# Minibinder against a helix-turn-helix type 11 domain from an uncultured archaeon

The target was a helix-turn-helix type 11 domain-containing protein from an uncultured archaeon; folds of this family commonly bind DNA. Poses and binding effects alike were computed, and nothing here was measured at the bench.

Target: MRRSSLDIKKAILTVLKKEGEVSLRELDIKVNTNYKTIREQVKELEFFKQVEIIKHEKSEKTGRPFTSVKLTE

Starting binder: SGKSLDELIDAFANSAVRALRAPEGERDELRREKKRVIYELADFLDSEEPIPELYFEFDEGGLSVSVESKNPAAREFHREAMAIVAERAQ

This is the structural model for those sequences.
């Protein structure tokens, strides 16, 4: 079952452990949920100091800001 | 980026047709493929976030694709893609 908040958090942490810093879009693709859900769950994990949210001013590919996530060291 | 709007519509429709024919065990990967197309559409429309009003879900009756959006580009994308799916699924 991949629909509980706890299961989604576990999946997020597993992806970050394997891959390091991951954008919110790529995290959504890998966890296979919804973008809004990823944002909400990542904010909760940040509140509990389990992840760090990193905002980038400019993507080299698009020139737009984007957001990524990694495990807290 | 590379893809035109018409190419994105075609890619989405092809993904949806494949999903209609896919065994249940392959549906997660097809859902991921659909997300990649939607994120490419977001880049085409110069948007950081996906167009969240386009939903691509599998349920007990099969594939469901819906749109809930005031954004005309998202509604046009959905309408054109679903017309192609209806044509190719026959």
């Amino acid at each position: 079952m991949r629909r509980s908040s706890l299961d989604i958090k576990k999946a997020i942490l597993t992806v970050l452990k394997k891959e390091g810093e991951v954008s919110l879009r790529e995290l959504d693709i890998k966890v296979n949920t919804n973008y809004k859900t990823i944002r909400e769950q990542v904010k909760e994990l940040e509140f509990f100091k389990q992840v760090e949210i990193i905002k980038h001013e400019k993507s080299e590919k698009t020139g737009r800001p984007f957001t990524s996530v990694k495990l807290t060291e | 980026s590379g893809k035109s709007l018409d190419e994105l519509i075609d890619a989405f429709a092809n993904s949806a047709v494949r999903a209609l024919r896919a065994p249940e065990g392959e549906r997660d990967e097809l859902r991921r493929e659909k997300k990649r197309v939607i994120y490419e559409l977001a880049d085409f429309l110069d948007s950081e976030e996906p167009i969240p009003e386009l939903y691509f879900e599998f349920d007990e009756g099969g594939l469901s694709v819906s749109v809930e959006s005031k954004n005309p580009a998202a509604r046009e994308f959905h309408r054109e893609a679903m017309a192609i799916v209806a044509e190719r699924a026959q």

The 90-residue starting design was modelled with its second helix against the target's stretch from Arg25 to Tyr35. On that helix, the side chains of binder Arg31 and Arg32 hydrogen-bonded around target Ile29 to Asn34, Lys35 formed a salt bridge with target Asp28, and Tyr39 packed on target Arg25, Ile29 and Tyr35. Asp43, near the helix end, paired with target Arg25 and Arg64. The loop that followed added Asp46 against Arg64, Glu48 against Phe66, Glu49 against Arg39 and Pro50 against Tyr35.

Each mutant below was built on the working design, meaning the best one so far.

## 1. Ala42→Leu / Glu49→Gln

When Ala42→Leu / Glu49→Gln was introduced into the working design, predicted binding to the target held steady. Position 42, on the second helix, only grazed target Arg25 before and after. In the loop, Glu49 had packed on target Tyr35 and paired with Arg39; Gln49 kept neither contact. The uncharged side chain could not form the salt bridge, so that bridge may have been worth little, unless Leu42 compensated. The working design stayed as it was.

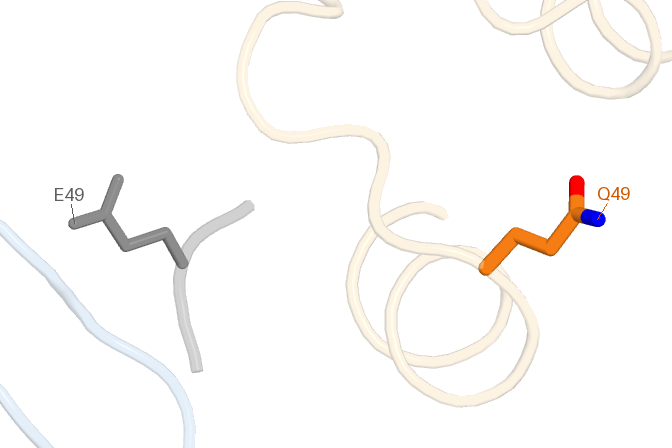
Close-up of Glu49→Gln, old side chain gray and new one orange, with the old binder laid onto the new pose; no target residue (blue elsewhere) is close enough to be drawn. Each close-up shows one of several predicted models, with close polar atoms joined by dashes; the text counts only contacts that most of the models share.

## 2. Lys35→Glu / Glu49→Lys

By the model's reckoning, the Lys35→Glu / Glu49→Lys variant was a far weaker binder than the working design. Lys35 had sat on the helix over target Asp28, Ile29 and Asn32, with a salt bridge to Asp28, while Glu49 had faced target Arg39. Both charges were now reversed, so repulsion at either site is a likely cause. The mutant's pose was too uncertain to show new contacts, and neither change was kept.

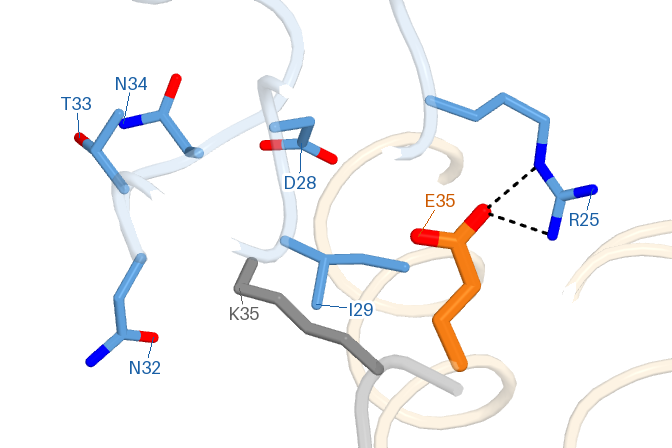
Close-up of Lys35→Glu with the target's Arg25, Asp28, Ile29, Asn32, Thr33 and Asn34.

## 3. Asp43→Glu / Glu49→Asn

Asp43→Glu / Glu49→Asn was predicted to weaken binding to the target. Asp43 had bridged target Arg25 and Arg64 from the helix; Glu keeps the charge but is longer. Asn49 gave up the charge that had faced target Arg39. The model did not settle on a reliable pose, so the new contacts are unknown. The longer acid may have fitted less well, but the changes were not tested apart. Both were dropped.

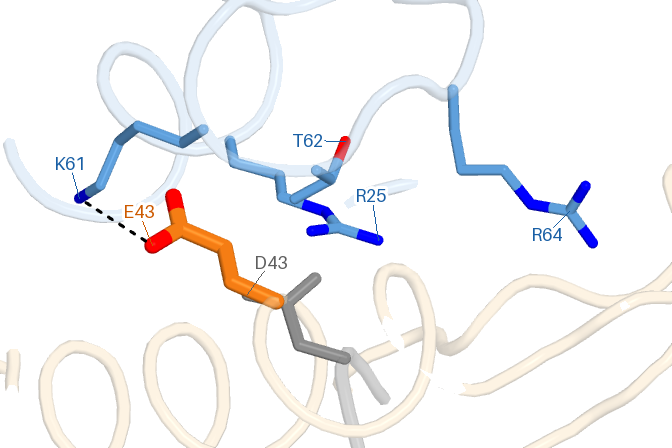
Close-up of Asp43→Glu with the target's Arg25, Lys61, Thr62 and Arg64.

## 4. Arg31→Ile / Asp43→Pro

My read on Arg31→Ile / Asp43→Pro, going by the prediction: probably a loss in affinity. Arg31 had hydrogen-bonded from the helix to target Asn32 and Asn34, which Ile's side chain cannot do. Pro43 carried no charge to meet target Arg25 and Arg64, and proline tends to disrupt helices. Either change could be to blame, and the modelled pose was too doubtful to decide. The working design was unchanged.

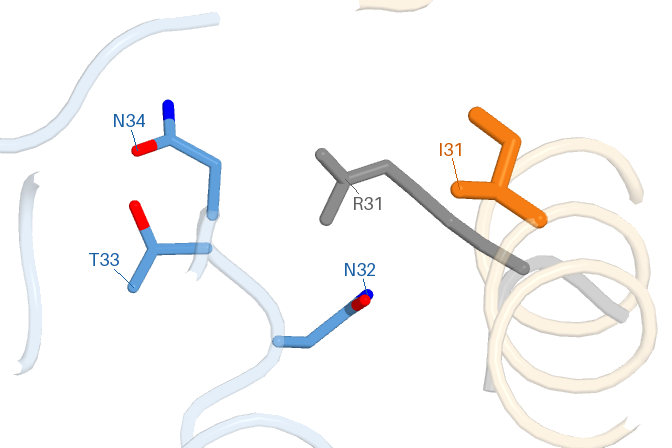
Close-up of Arg31→Ile with the target's Asn32, Thr33 and Asn34.

## 5. Arg31→Ala / Glu49→Gln

When Arg31→Ala / Glu49→Gln was introduced into the working design, predicted binding to the target declined. Ala31 was too small and nonpolar to replace Arg31's hydrogen bonds to target Asn32 and Asn34, and that loss may have contributed. Gln49 again removed the charge opposite target Arg39. With no trustworthy pose for the mutant, the two effects could not be separated, and neither change went forward.

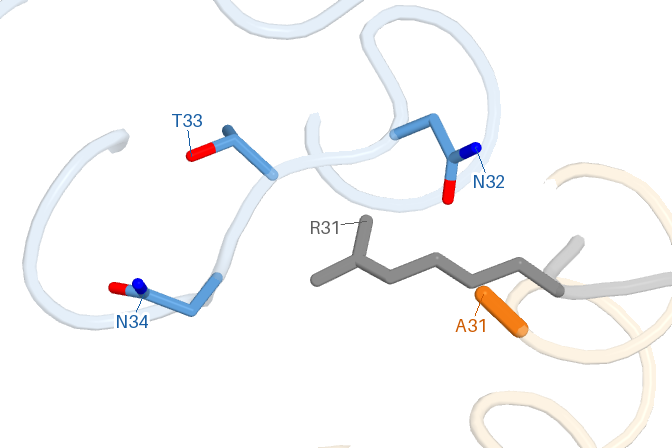
Close-up of Arg31→Ala with the target's Asn32, Thr33 and Asn34.

## 6. Arg32→Trp / Glu49→Asp

By the model's reckoning, the Arg32→Trp / Glu49→Asp variant was a weaker binder than the working design. Arg32's side chain had hydrogen-bonded to the target backbone at Ile29 and Lys30 while packing on Ile29 and Asn32. Trp is bulky and has much less capacity for hydrogen bonding, a plausible reason for the decline. Asp49 kept the negative charge on a shorter side chain. The new arrangement was not predicted confidently, and both changes were set aside.

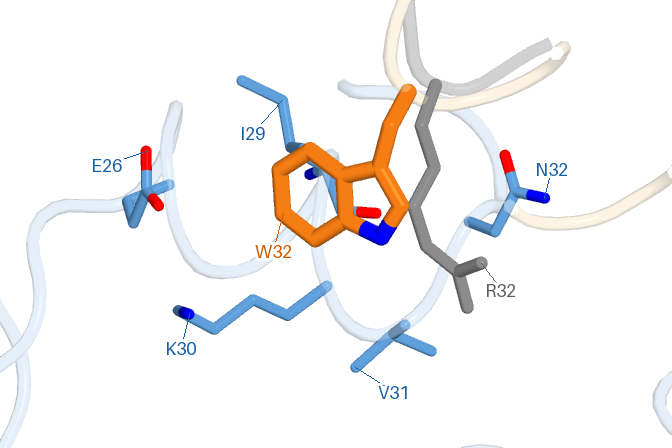
Close-up of Arg32→Trp, the variant laid onto the earlier design's pose, with the target's Glu26, Ile29, Lys30, Val31 and Asn32.

## 7. Arg31→Thr / Glu48→Met

Arg31→Thr / Glu48→Met was predicted to weaken binding to the target. Thr31 is polar but much shorter than Arg31, so it may not have reached target Asn32 and Asn34. In the loop, Glu48 had packed on target Phe66 and hydrogen-bonded to Arg25 through its own backbone; Met48 removed its charge. Where the new side chains settled remained unclear, as did each one's share of the loss. The working design carried on without them.

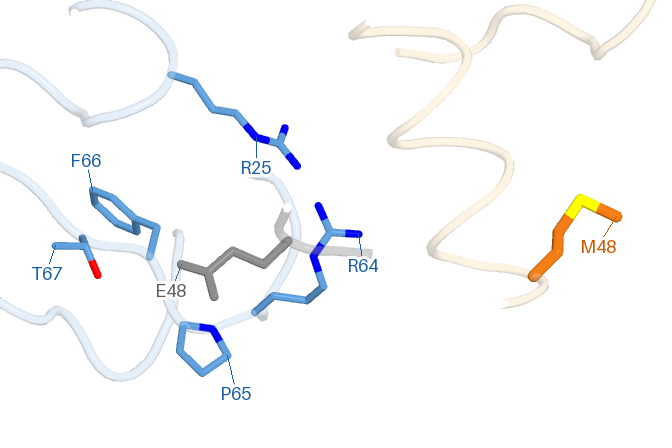
Close-up of Glu48→Met, the variant laid onto the earlier design's pose, with the target's Arg25, Arg64, Pro65, Phe66 and Thr67.

## 8. Val37→Ile / Leu45→Phe

My read on Val37→Ile / Leu45→Phe, going by the prediction: probably a gain in affinity. Both positions lie on the second helix, and neither had a steady target contact before or after. The only contact difference was the loss of Arg31's hydrogen bond to target Asn34, which does not explain an improvement. Both changes were carried into the working design, their separate contributions unknown.

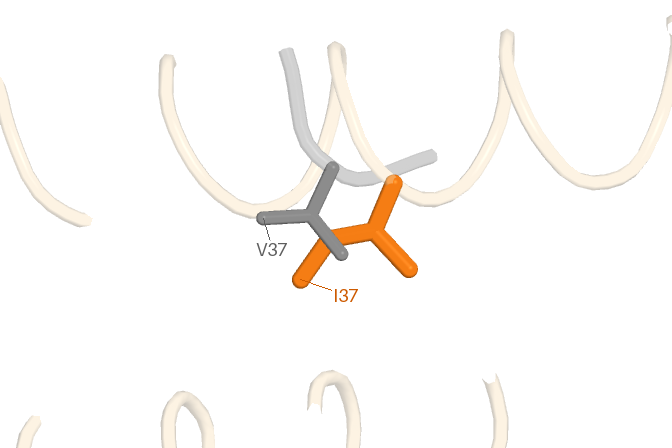
Close-up of Val37→Ile; no target residue is close enough to be drawn.

## 9. Arg31→Ile / Pro52→Ile

When Arg31→Ile / Pro52→Ile was introduced into the working design, predicted binding to the target improved. Arg31 had by then packed on target Asn32 and Thr33 and hydrogen-bonded to both; Ile31 merely grazed Asn32. Ile52, in the loop, made no steady contact, as Pro52 had not. Binder Asp43 newly packed on target Arg64, but the contacts offer no clear reason for the gain. They do suggest that Arg31's polar contacts were dispensable in this setting. Both changes were kept.

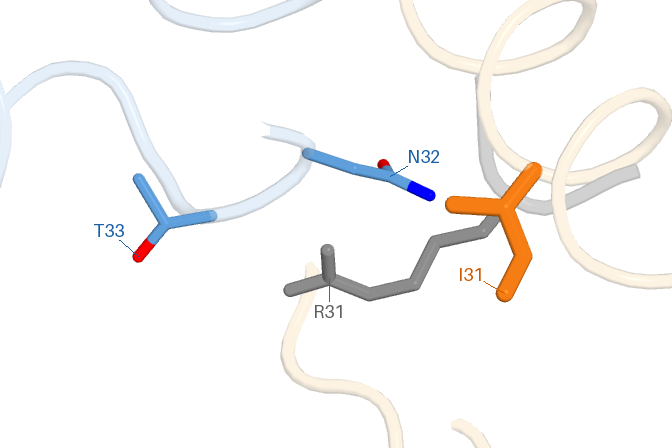
Close-up of Arg31→Ile with the target's Asn32 and Thr33.

## 10. Ser47→Thr / Pro50→Leu

By the model's reckoning, the Ser47→Thr / Pro50→Leu variant was a far weaker binder than the working design. Ser47's backbone had hydrogen-bonded to target Arg25, whereas Thr47 only brushed it. Pro50 had packed on target Tyr35; Leu50 lost that contact. Nearby, binder Glu48 exchanged a hydrogen bond to target Thr67 for one to Tyr35. The bulkier side chains may have disturbed the loop's fit, though neither can be singled out. Neither change was retained.

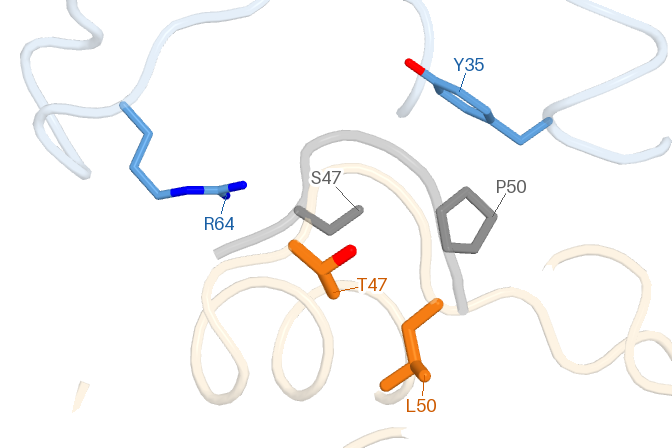
Close-up of Ser47→Thr / Pro50→Leu with the target's Tyr35 and Arg64.

## 11. Ile31→His / Tyr39→Thr

Ile31→His / Tyr39→Thr was predicted to weaken binding to the target severely. Ile31 had touched target Asn32 only lightly. Tyr39 had done much more, packing on target Arg25, Ile29 and Tyr35 and hydrogen-bonding to Asp28. Thr39 has no aromatic ring to cover that surface, a likely contributor to the drop, although His31 arrived with it. No dependable pose emerged, and the working design kept Ile31 and Tyr39.

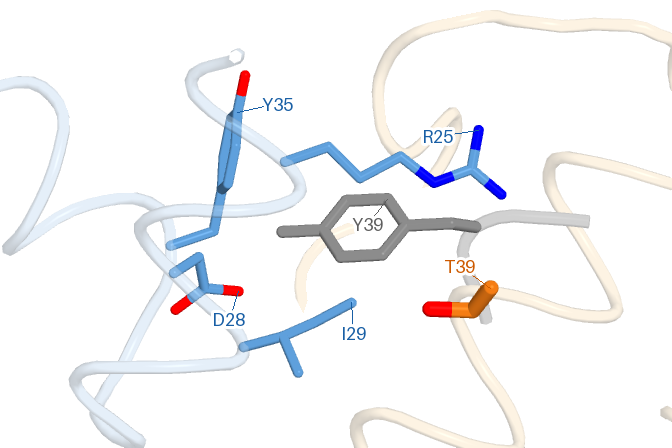
Close-up of Tyr39→Thr with the target's Arg25, Asp28, Ile29 and Tyr35.

## 12. Lys35→Tyr / Glu48→His

My read on Lys35→Tyr / Glu48→His, going by the prediction: probably a large loss in affinity. Tyr35 lacked the positive charge that Lys35 had placed against target Asp28, a plausible cause. Glu48 had packed on target Phe66 and hydrogen-bonded to Thr67, and His48 altered both its shape and its charge. The model gave no firm placement for either new side chain, so the blame stays shared. Both changes were rejected.

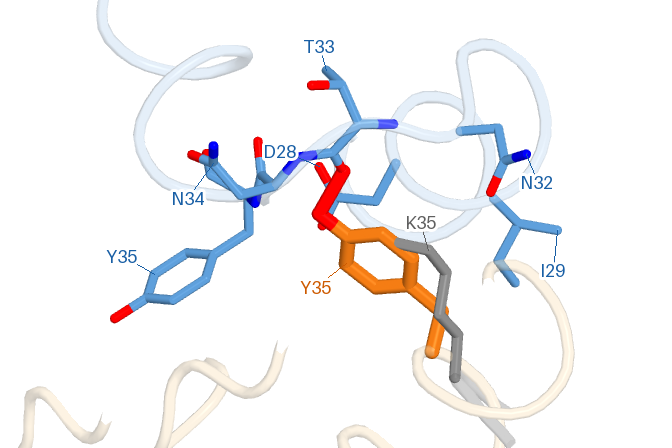
Close-up of Lys35→Tyr with the target's Asp28, Ile29, Asn32, Thr33, Asn34 and Tyr35.

## 13. Phe44→Lys / Tyr55→Glu

When Phe44→Lys / Tyr55→Glu was introduced into the working design, predicted binding to the target improved. Position 44, on the helix, had no steady target contact either way, and loop position 55 only skimmed target Asn34. Elsewhere, binder Glu49 gained a hydrogen bond to target Tyr35 and Lys35 gained one to the backbone of Asp28, while Tyr39 stopped packing on Tyr35 and Asp43 on Arg64. This mixed exchange does not explain the gain. Both changes joined the working design.

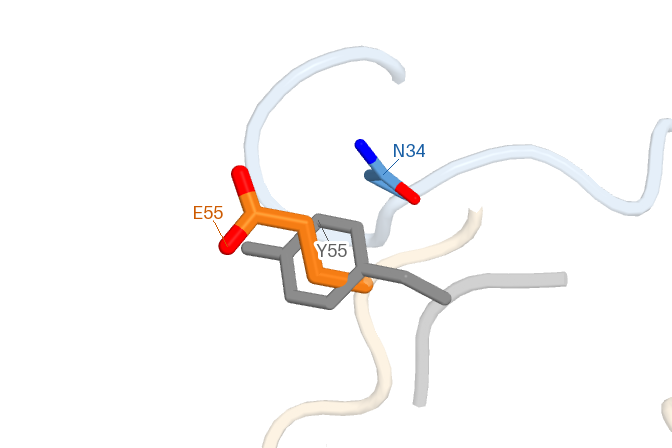
Close-up of Tyr55→Glu with the target's Asn34.

## 14. Tyr39→Trp / Glu48→Gln

By the model's reckoning, the Tyr39→Trp / Glu48→Gln variant was about as good a binder as the working design. Trp39 preserved the hydrogen bond to target Asp28 and the packing on Arg25 and Ile29, and also packed on Tyr35. Gln48 lost Glu48's contacts with target Arg25, Phe66 and Thr67, resting on Pro65 instead. One aromatic ring replacing another may have helped hold binding level. With no predicted gain, neither change was adopted.

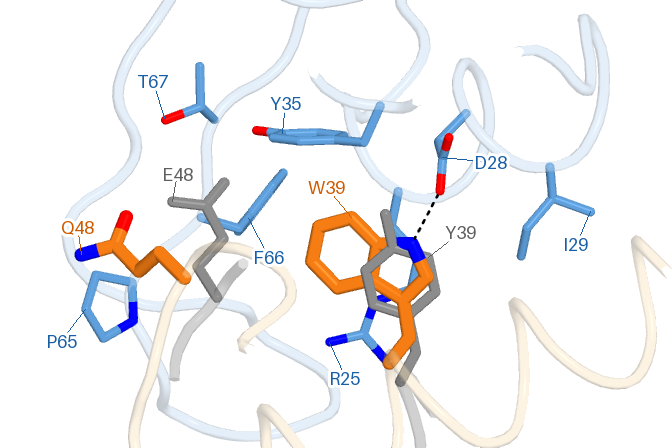
Close-up of Tyr39→Trp / Glu48→Gln with the target's Arg25, Asp28, Ile29, Tyr35, Pro65, Phe66 and Thr67.

## 15. Arg32→Tyr / Phe56→Ser

Arg32→Tyr / Phe56→Ser was predicted to weaken binding to the target. Tyr32 lost Arg32's hydrogen bonds to the target backbone and only skimmed Ile29 and Asn32. Ser56 gave up Phe56's packing on target Thr33 and its backbone hydrogen bond to Asn34. The pose shifted, and although binder Glu48 gained salt bridges with target Arg25 and Arg64, Lys35 and Arg36 no longer packed on Ile29. Tyr's shorter reach may have contributed. The working design kept Arg32 and Phe56.

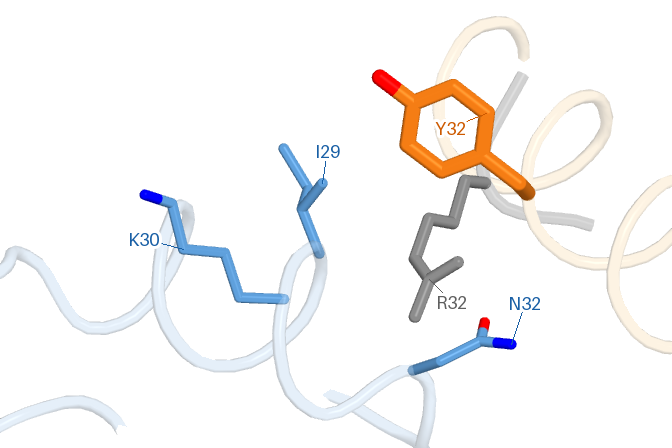
Close-up of Arg32→Tyr with the target's Ile29, Lys30 and Asn32.

## 16. Asp28→Arg / Ile31→Arg

My read on Asp28→Arg / Ile31→Arg, going by the prediction: probably a gain in affinity. Binder residue 28, early in the helix, kept its backbone hydrogen bond to target Asn32. Arg31 replaced Ile31's slight touch with hydrogen bonds to target Asn32, Thr33 and Asn34. A long polar side chain plausibly suits that polar loop, though Arg28 may also have helped. Both changes were kept, restoring the starting residue at position 31.

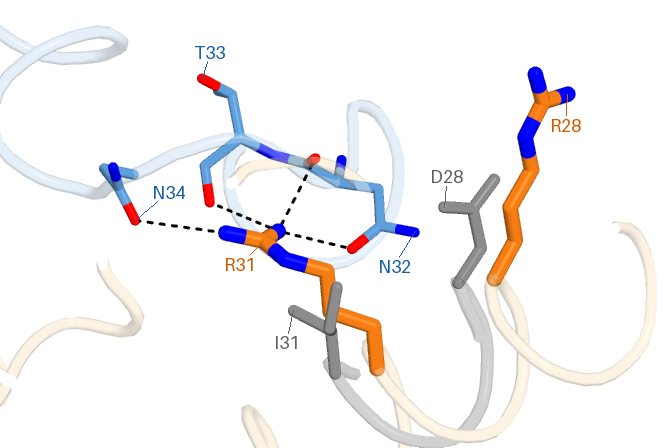
Close-up of Ile31→Arg / Asp28→Arg with the target's Asn32, Thr33 and Asn34.

## 17. Asp43→Trp / Phe56→Gly

When Asp43→Trp / Phe56→Gly was introduced into the working design, predicted binding to the target declined sharply. Trp43 packed on target Thr62 and Arg64 but could not replace Asp43's salt bridges with Arg25 and Arg64, a likely part of the loss. Position 56 had no steady contact beforehand, and Gly56 just grazed Asn34. Binder Arg31 and Leu54 also lost hydrogen bonds to Asn34. Neither change was carried forward.

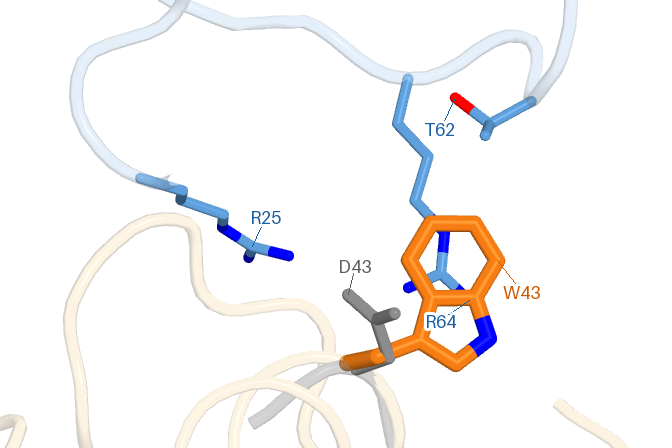
Close-up of Asp43→Trp with the target's Arg25, Thr62 and Arg64.

## The resulting design

The overall best was the mutant with Asp28→Arg / Ile31→Arg, built on the earlier accepted changes. Relative to the start it carried Asp28→Arg, Val37→Ile, Phe44→Lys, Leu45→Phe, Pro52→Ile and Tyr55→Glu, and it was predicted to bind far better.

Final binder: SGKSLDELIDAFANSAVRALRAPEGERRELRREKKRIIYELADKFDSEEPIIELEFEFDEGGLSVSVESKNPAAREFHREAMAIVAERAQ

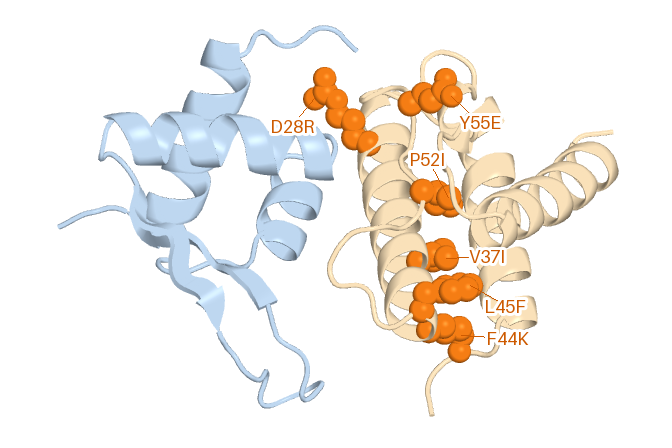
The whole final complex, target pale blue and binder pale orange, with the side chains that differ from the start as orange spheres.

## What this target wants from a binder

The predictions favor a helix whose charges complement the target's. Lys at binder position 35 suits target Asp28; Glu and Tyr there both came with large predicted losses, each beside a second change. Asp at 43 suits target Arg25 and Arg64, and every replacement tried arrived in a weaker mutant. Arg at 32 is favored for its hydrogen bonds to the target backbone, with Trp and Tyr both appearing in weaker pairs. Position 39 seems to need an aromatic ring over Arg25 and Ile29: Trp was tolerated, while Thr fell in a much weaker pair.

Position 31 is more forgiving. Arg reaches the polar Asn32 to Asn34 loop, yet Ile also appeared in an improved mutant. In the binder's loop, Ser47 and Pro50 are best left together, since changing both was costly. Glu48 and Glu49 make good contacts, but Gln at either was tolerated in one pairing, so their charges look helpful rather than essential.

The main things to avoid are reversed charges opposite Asp28 and Arg39, and loss of the acid facing Arg25 and Arg64. Glu53 of the final binder also sat close to target Asp28, a like-charge pairing that was never tested. Finally, some predicted gains came from positions with little or no target contact, and the contacts leave those unexplained.